The target was a PemK-like, MazF-like toxin of a type II toxin-antitoxin system from Halobacteria.

Target sequence: MTRGQLPNRIRRGDVVWVEDPFGFDASDGTDDPDDHPYVIISTDAHPFHGTEYLAMLITTTERDEAIGVQDTDWEYGSLSKPSYISPWTVVTVKDSALFGYQGQLEPIVVDTAVEQLPPYVGL

Starting nanobody, numbered sequentially along the chain: QVQLVESGGGLVQAGGSLRLSCAASGFTLPPFVMAWYRQAPGKEREWVAAIFLPRGTTKYADSVKGRFTISRDNAKNTVYLQMNSLKPEDTAVYYCYVIRKDKYWGQGTQVTVSA

Structure prediction before any mutation:
């Protein structure tokens, strides 16, 4: 799928493309050194919603801990390659670093990924 | 090969109770989520309840909160839906839905609630 225009308002479940804010992709020889898709996991309860969001990385790397993203997991949109949400990769993304829109995932898929996080942070 | 087998559907009078079961087999790792959806004639399939690993968190659709209880037996890889205070509006085919890396649907079990 080609990347679309960003919506006026970013919401939980949106899959977006983000410029690599820290350069991590370029330093480790990834196949896509400049961008990755991310799923937005935060809501408007985030204290800086509109300028910052919490997100999880989506990659093509299959792991037992990752949540697969299939065509039926989208409210709308899709990804062209087998893709996986990595719940251990929570990052803050700036609204200004977003440059592409892929669609929105079904809530249960986002919930599944987010529910893996509490044990990773001691809860 | 993954299989999901639902049971426990049937005909019940309004105000009554039913317990649905979904036995999941063929998974090499425990499913992240086991959930129930339902579809009434002529309507879209809708989410009812879900139970999540690792913490056993439960979530419910507003229309069933306080009446339905989802639970899970991890040793049997089986999810249950205890449905109390049933209403005619709860009449639907109920589907088991399981998420690991892939997603799987059961074949459905009919629940009919008579006035």

Nothing was measured in a laboratory: every structure and outcome here was a computed prediction.

## Trial 1: Position 29

L29K replaced a CDR1 leucine that rested against the target's Asp64. With this mutation, the binder's predicted affinity climbed. Lys29 formed a salt bridge with Asp64, and the binder's Ile99 gained contact with the target's Thr112. A positive charge probably suited this acidic loop better than a hydrocarbon did. The variant became the current lead.

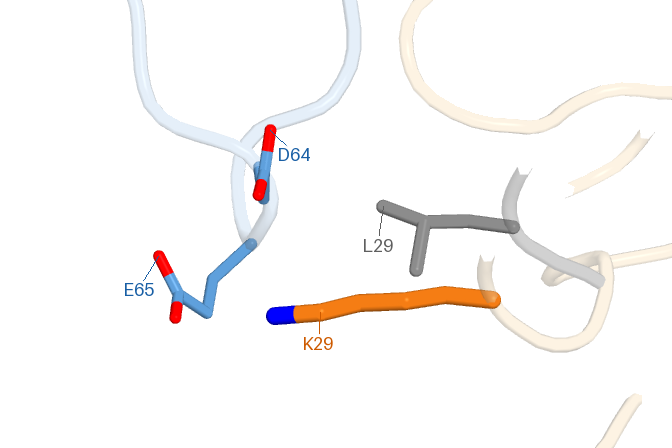
L29K beside the target's Asp64 and Glu65, with the old side chain gray, the new one orange and target residues blue. These views use one predicted model apiece and draw its polar contacts as dashes; the text follows the consensus of the predictions, so the two can differ.

## Trial 2: Position 100

R100K changed a CDR3 arginine that hydrogen-bonded to the backbone of the target's Asp64. Relative to the current lead, it made the modelled interaction weaker. Lys100 lost that bond and only grazed the target's Gly68. Since the charge was unchanged, arginine's reach and hydrogen-bonding geometry were probably what mattered.

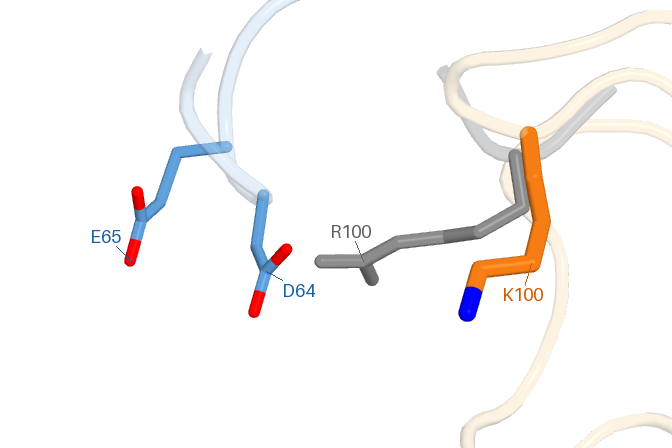
R100K near the target's Asp64 and Glu65.

## Trial 3: Position 55

R55E reversed the charge of a CDR2 arginine that paired with the target's Glu115 and lay against Pro118. It yielded a binder predicted to grip less firmly than the current lead. Glu55 lost these contacts and merely brushed the target's Pro119 and Leu123, plausibly because Glu115 repelled it.

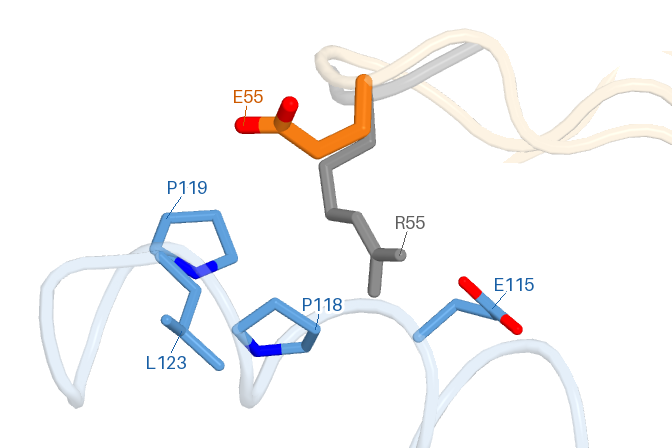
R55E with the target's Glu115, Pro118, Pro119 and Leu123.

## Trial 4: Position 52

F52I removed a CDR2 ring that lay across Asp111, Thr112 and Glu115 on a target helix. In the prediction, the variant looked like a far worse binder than the current lead. Ile52 reached the target's Ile108 but lost Thr112, while the binder's Pro54, Tyr97 and Ile99 also lost contacts. A branched side chain apparently could not replace the broad, flat ring.

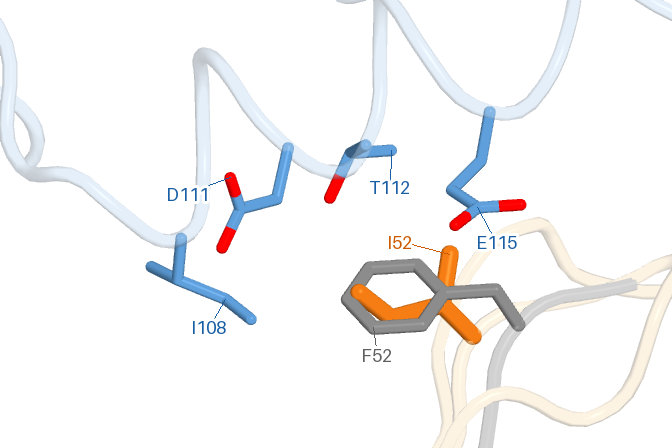
F52I against the target's Ile108, Asp111, Thr112 and Glu115.

## Trial 5: Position 35

A35L enlarged a CDR1 alanine that scarcely reached the target's Ile108. Computed binding strength was far lower than for the current lead. Leu35 and the binder's Trp47 now pressed against Ile108, and CDR3 gained contacts. However, Lys29 lost its salt bridge, and Phe32 lost the target's Glu65 and Ile67. The added bulk may have tilted the binder, pulling CDR1 off the target.

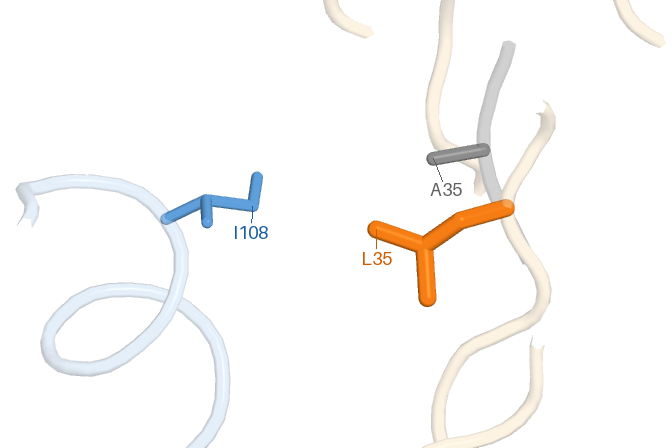
A35L next to the target's Ile108.

## Trial 6: Position 32

F32W enlarged a CDR1 ring nestled among the target's Glu65, Ile67, Thr112 and Gln116. Carrying it, the binder was predicted to be weaker than the current lead. Trp32 kept those neighbours, added Ala66 and hydrogen-bonded to Gln116, but the binder's Ile99 and Lys103 lost contact with the target's Thr112 and Gln70, respectively. The larger ring perhaps gained locally at CDR3's expense.

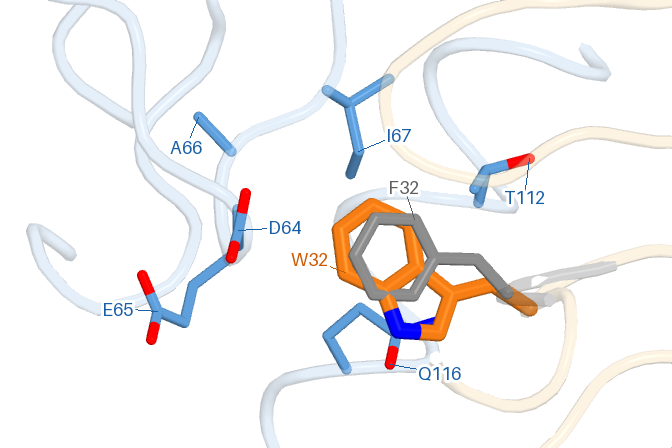
F32W among the target's Glu65, Ala66, Ile67, Thr112 and Gln116.

## Trial 7: Positions 32, 52, 97 and 102

F32H/F52L/Y97H/D102E replaced both phenylalanines lying against the target helix, along with Tyr97, which contacted the target's Ile108, and Asp102, which grazed its Gln70. With these mutations, predicted affinity fell sharply. The complex could not be modelled reliably. Losing so much aromatic surface was a plausible cause, but no single mutation could be blamed.

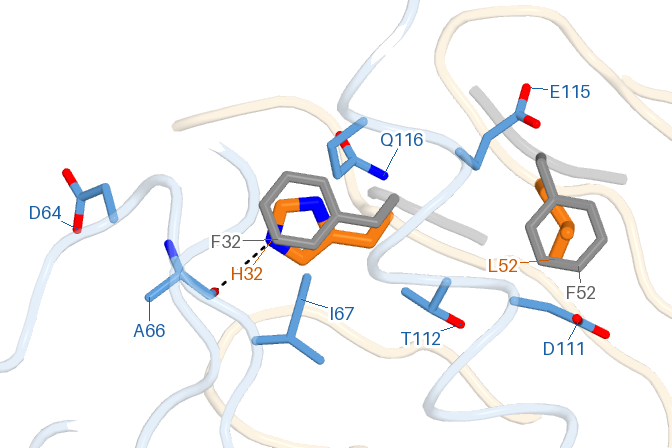
F32H and F52L with target residues including Ile67, Asp111, Thr112 and Glu115.

## Trial 8: Position 52

F52D put a small acid in place of the ring covering the target's Asp111, Thr112 and Glu115. It made the predicted interaction far weaker than the current lead's. No dependable binding arrangement emerged. Aspartate presumably both gave up the ring's packing and brought negative charge to an acidic surface.

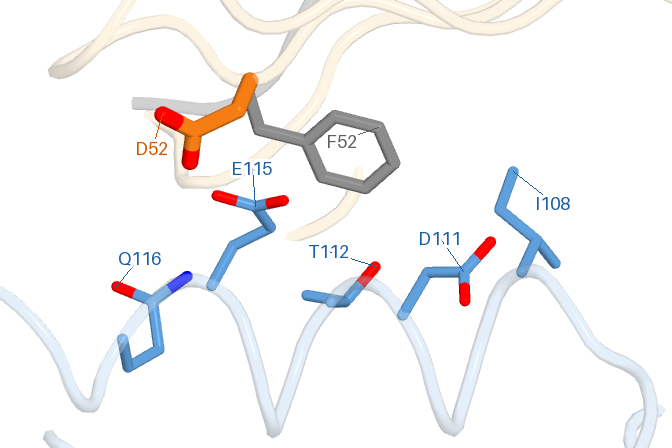
F52D near the target's Ile108, Asp111, Thr112, Glu115 and Gln116.

## Trial 9: Position 52

F52T exchanged the same helix-covering ring for a small, neutral, polar side chain. It yielded a binder expected to grip far less firmly than the current lead. The binder's placement was again uncertain. Threonine carries no charge, which suggested that losing the ring was damaging even without repulsion.

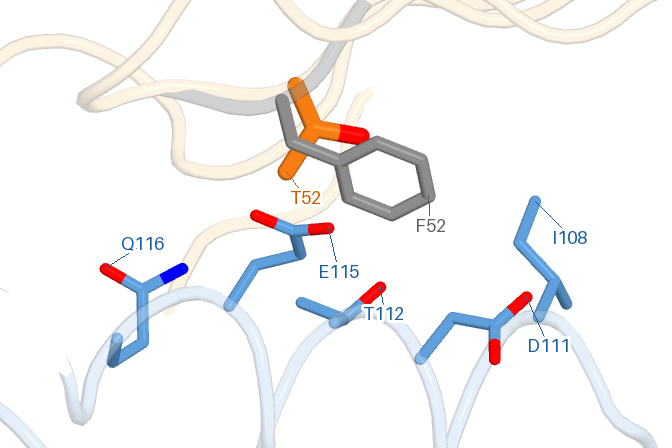
F52T near the target's Ile108, Asp111, Thr112, Glu115 and Gln116.

## Trial 10: Position 101

K101R changed a CDR3 lysine that paired with the target's Glu62, leaned on Tyr84 and made a backbone-to-backbone hydrogen bond with Gly68. As modelled, the variant looked neither better nor worse than the current lead. Arg101 preserved these interactions and also touched the target's Ala66. Either long, basic side chain seemed to serve, and the lysine stayed.

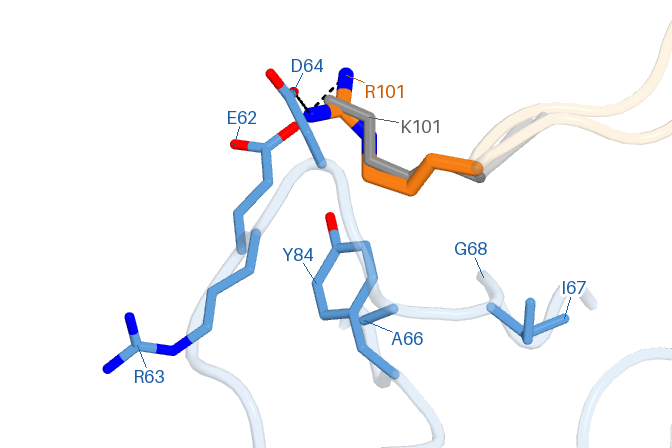
K101R with the target's Glu62, Ala66, Gly68 and Tyr84.

## Trial 11: Position 55

R55T shortened and neutralized the residue that paired with the target's Glu115 and contacted Pro118. Predicted binding strength was about level with the current lead's, and the mutation was not kept. Thr55 hydrogen-bonded to Glu115 and still met Pro118. Taken with R55E, this suggested that the site needed a compatible partner for Glu115, though not necessarily a charged one.

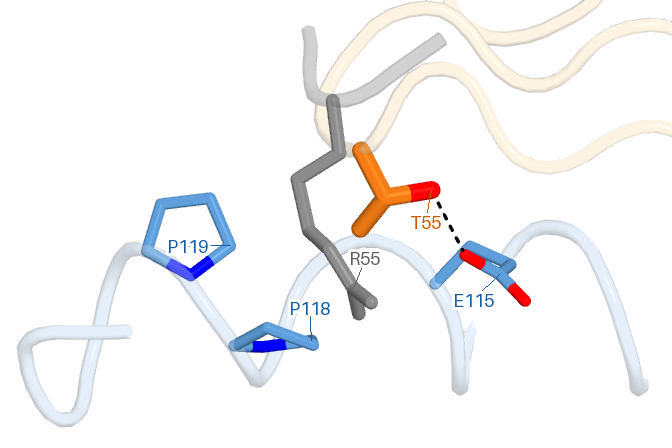
R55T with the target's Glu115, Pro118 and Pro119.

## Trial 12: Positions 29, 32, 33 and 99

K29R/F32Y/V33A/I99L altered the lysine paired with the target's Asp64, the ring between its Glu65 and Gln116, and the valine and isoleucine touching its Thr112. Carrying these mutations, the binder was predicted to be stronger, and it became the current lead.

Arg29 kept the salt bridge, while Tyr32 retained the ring's contacts and added a hydrogen bond to the backbone of the target's Glu65. Ala33 hardly reached Thr112, and Leu99 contacted both Ile108 and Thr112. Elsewhere, the binder's Phe52 gained Ile108, and its Arg100 formed a salt bridge with Asp64. The added polar bonds and rearranged packing may both have helped, but the credit belonged to the set.

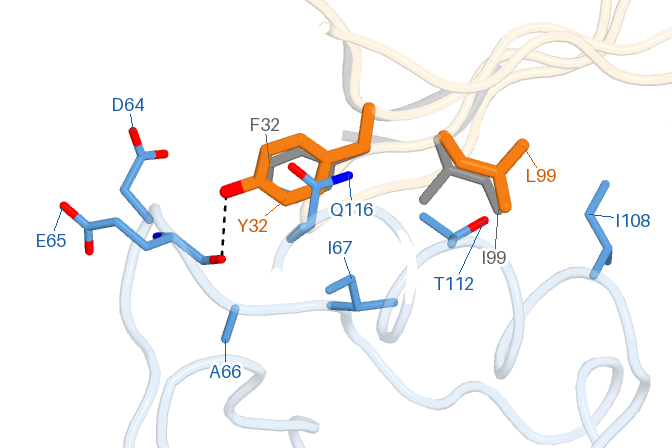
F32Y and I99L with target residues including Glu65, Ile67, Ile108 and Thr112.

## Trial 13: Positions 32, 55, 57 and 100

Y32S/R55W/T57N/R100I replaced the tyrosine bonded to the target's Glu65 backbone, the arginine and threonine holding its Glu115, and the arginine paired with its Asp64. With these mutations, predicted affinity dropped steeply. No trustworthy complex was obtained. Disturbing anchors in every CDR at once was probably too much, though the individual effects could not be separated.

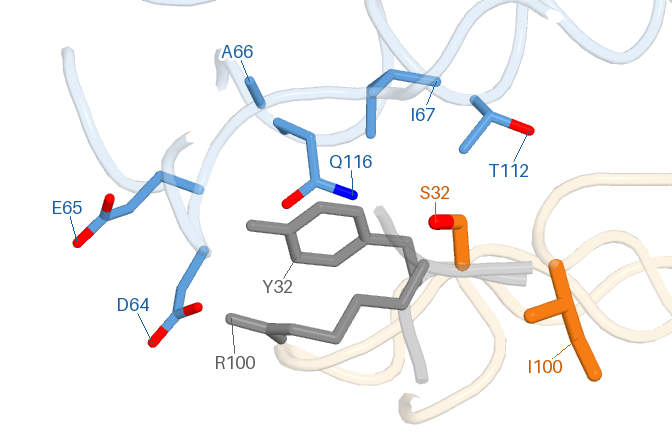
Y32S and R100I with target residues including Asp64, Glu65, Ile67 and Gln116.

## Trial 14: Position 99

L99I returned isoleucine to a CDR3 position where leucine contacted the target's Ile108 and Thr112. Relative to the current lead, it made the computed interaction stronger. Ile99 had the same partners, and the binder's Lys101 gained contact with the target's Ala66. These contacts explained little, though isoleucine's branching may have seated the loop better. The variant became the current lead, retaining Arg29, Tyr32 and Ala33.

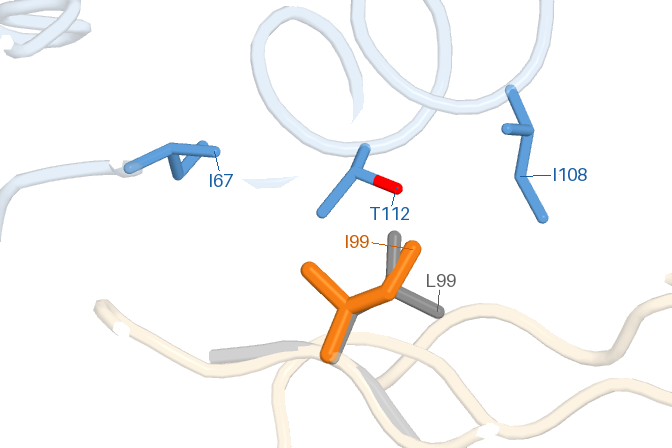
L99I with the target's Ile67, Ile108 and Thr112.

## Trial 15: Position 50

A50D introduced an acid at a CDR2 alanine that lightly touched the target's Ile108. It yielded a binder predicted to grip far less firmly than the current lead. Asp50 pressed against Ile108 and sat close to the target's Asp111. Burying a carboxylate against a hydrophobic residue, beside another negative charge, was the likely cost.

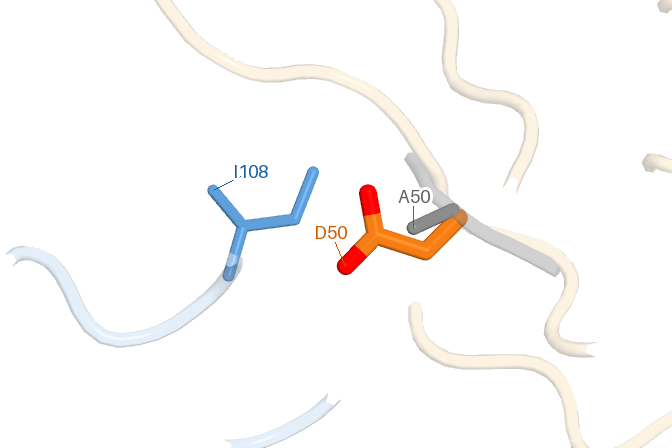
A50D next to the target's Ile108.

## Trial 16: Position 52

F52H substituted a smaller, polar ring for the one now spanning the target's Ile108, Asp111, Thr112 and Glu115. In the prediction, the variant looked like a far worse binder than the current lead. His52 made no consistent contact with the target, and the binder's Arg100 lost its hydrogen bond to the Asp64 backbone. Aromaticity alone seemed insufficient without phenylalanine's size and hydrophobicity.

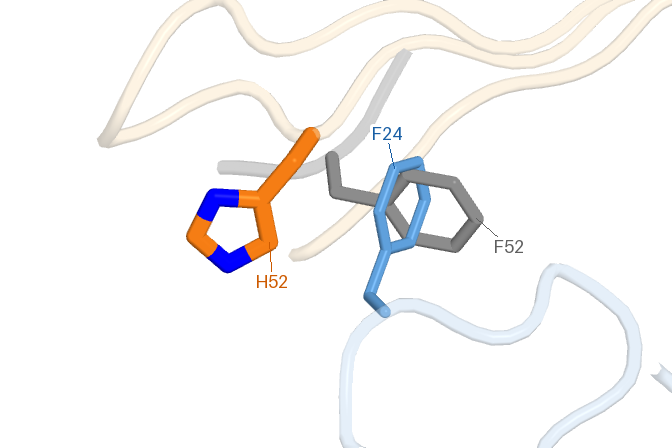
F52H near the target's Phe24, with the old binder laid onto the new pose.

## Trial 17: Positions 52, 57, 59 and 99

F52N/T57P/K59W/I99F replaced the helix-covering ring, the threonine bonded to the target's Glu115, the lysine paired with its Asp111, and the isoleucine against its Ile108 and Thr112. Expected binding strength was far lower than for the current lead. The binder could not be placed with confidence. Losing Phe52 may have sufficed, given the single substitutions there, but the other mutations were not tested alone.

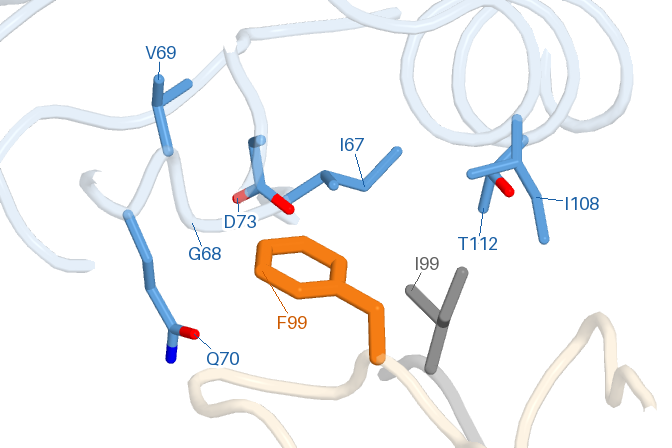
I99F laid onto the earlier design's pose, with target residues including Ile67, Ile108 and Thr112.

## Trial 18: Position 57

T57R lengthened a CDR2 threonine that touched and hydrogen-bonded to the target's Glu115. Carrying it, the binder was predicted to be about as strong as the current lead, so the threonine stayed. Arg57 formed a salt bridge with Glu115. That glutamate was already paired with the binder's Arg55, so another positive charge may have had little to add.

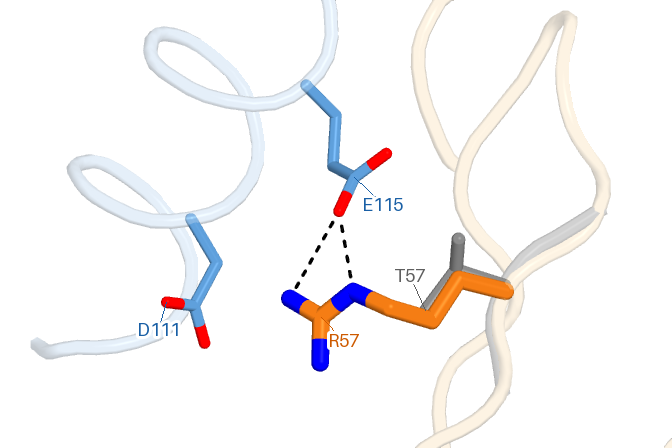
T57R with the target's Asp111 and Glu115.

## Trial 19: Position 97

Y97W enlarged a CDR3 ring resting on the target's Ile108. With this mutation, predicted affinity fell below the current lead's. Trp97 still met Ile108, but the binder's Ile99 no longer did, and its Lys101 lost the target's Ala66. The bulkier ring probably crowded the neighbouring loop residues.

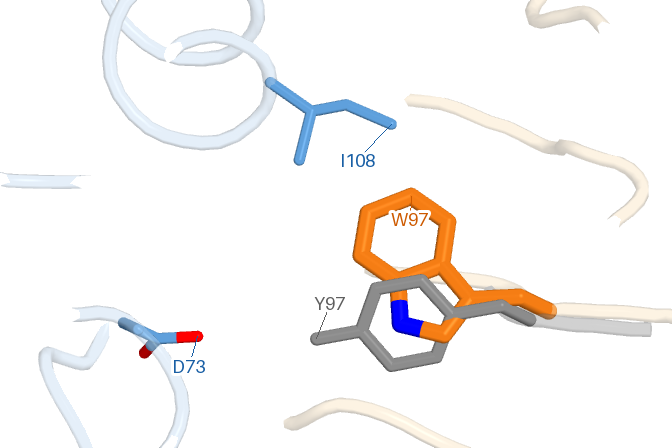
Y97W with the target's Asp73 and Ile108.

## What the predictions favor

The best design came from trial 14 and carried L29R/F32Y/V33A. It had a confidently modelled interface and was predicted to bind far better than the starting nanobody.

Final sequence: QVQLVESGGGLVQAGGSLRLSCAASGFTRPPYAMAWYRQAPGKEREWVAAIFLPRGTTKYADSVKGRFTISRDNAKNTVYLQMNSLKPEDTAVYYCYVIRKDKYWGQGTQVTVSA

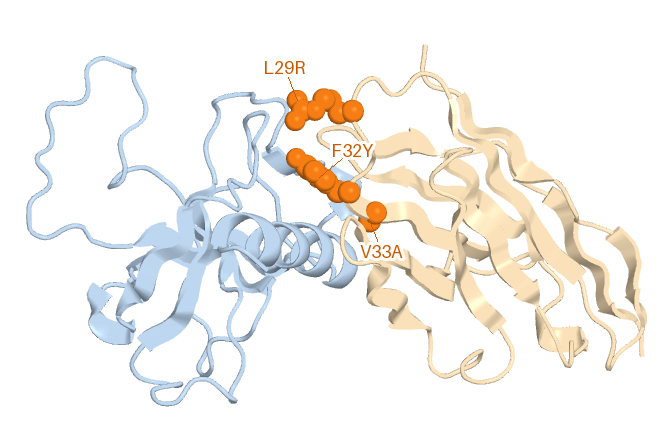
The final complex, with the target pale blue, the binder pale orange and side chains that differ from the start shown as orange spheres.

The predictions favored closely fitted hydrophobic side chains on the target helix around Ile108 and Thr112. The binder's Phe52 was especially sensitive, since every replacement fared far worse. Tyr97 and Ile99 completed this patch, and Tyr32 linked it to the target's Glu65 and Ile67.

Around that core, the target's acids favored basic or hydrogen-bonding partners. The binder's Lys59 met Asp111, Lys103 met Asp73, and positions 55 and 57 served Glu115 with either arginine or threonine. Position 101 accepted lysine or arginine opposite Glu62, whereas position 100 preferred arginine beside Asp64. A basic residue at position 29 also helped, although its salt bridge was not among the final model's contacts.

The predictions disfavored acids near the target's Asp111 and Glu115, and extra bulk such as leucine at binder position 35 or tryptophan at 32 or 97. A new contact was worth little when it cost others nearby.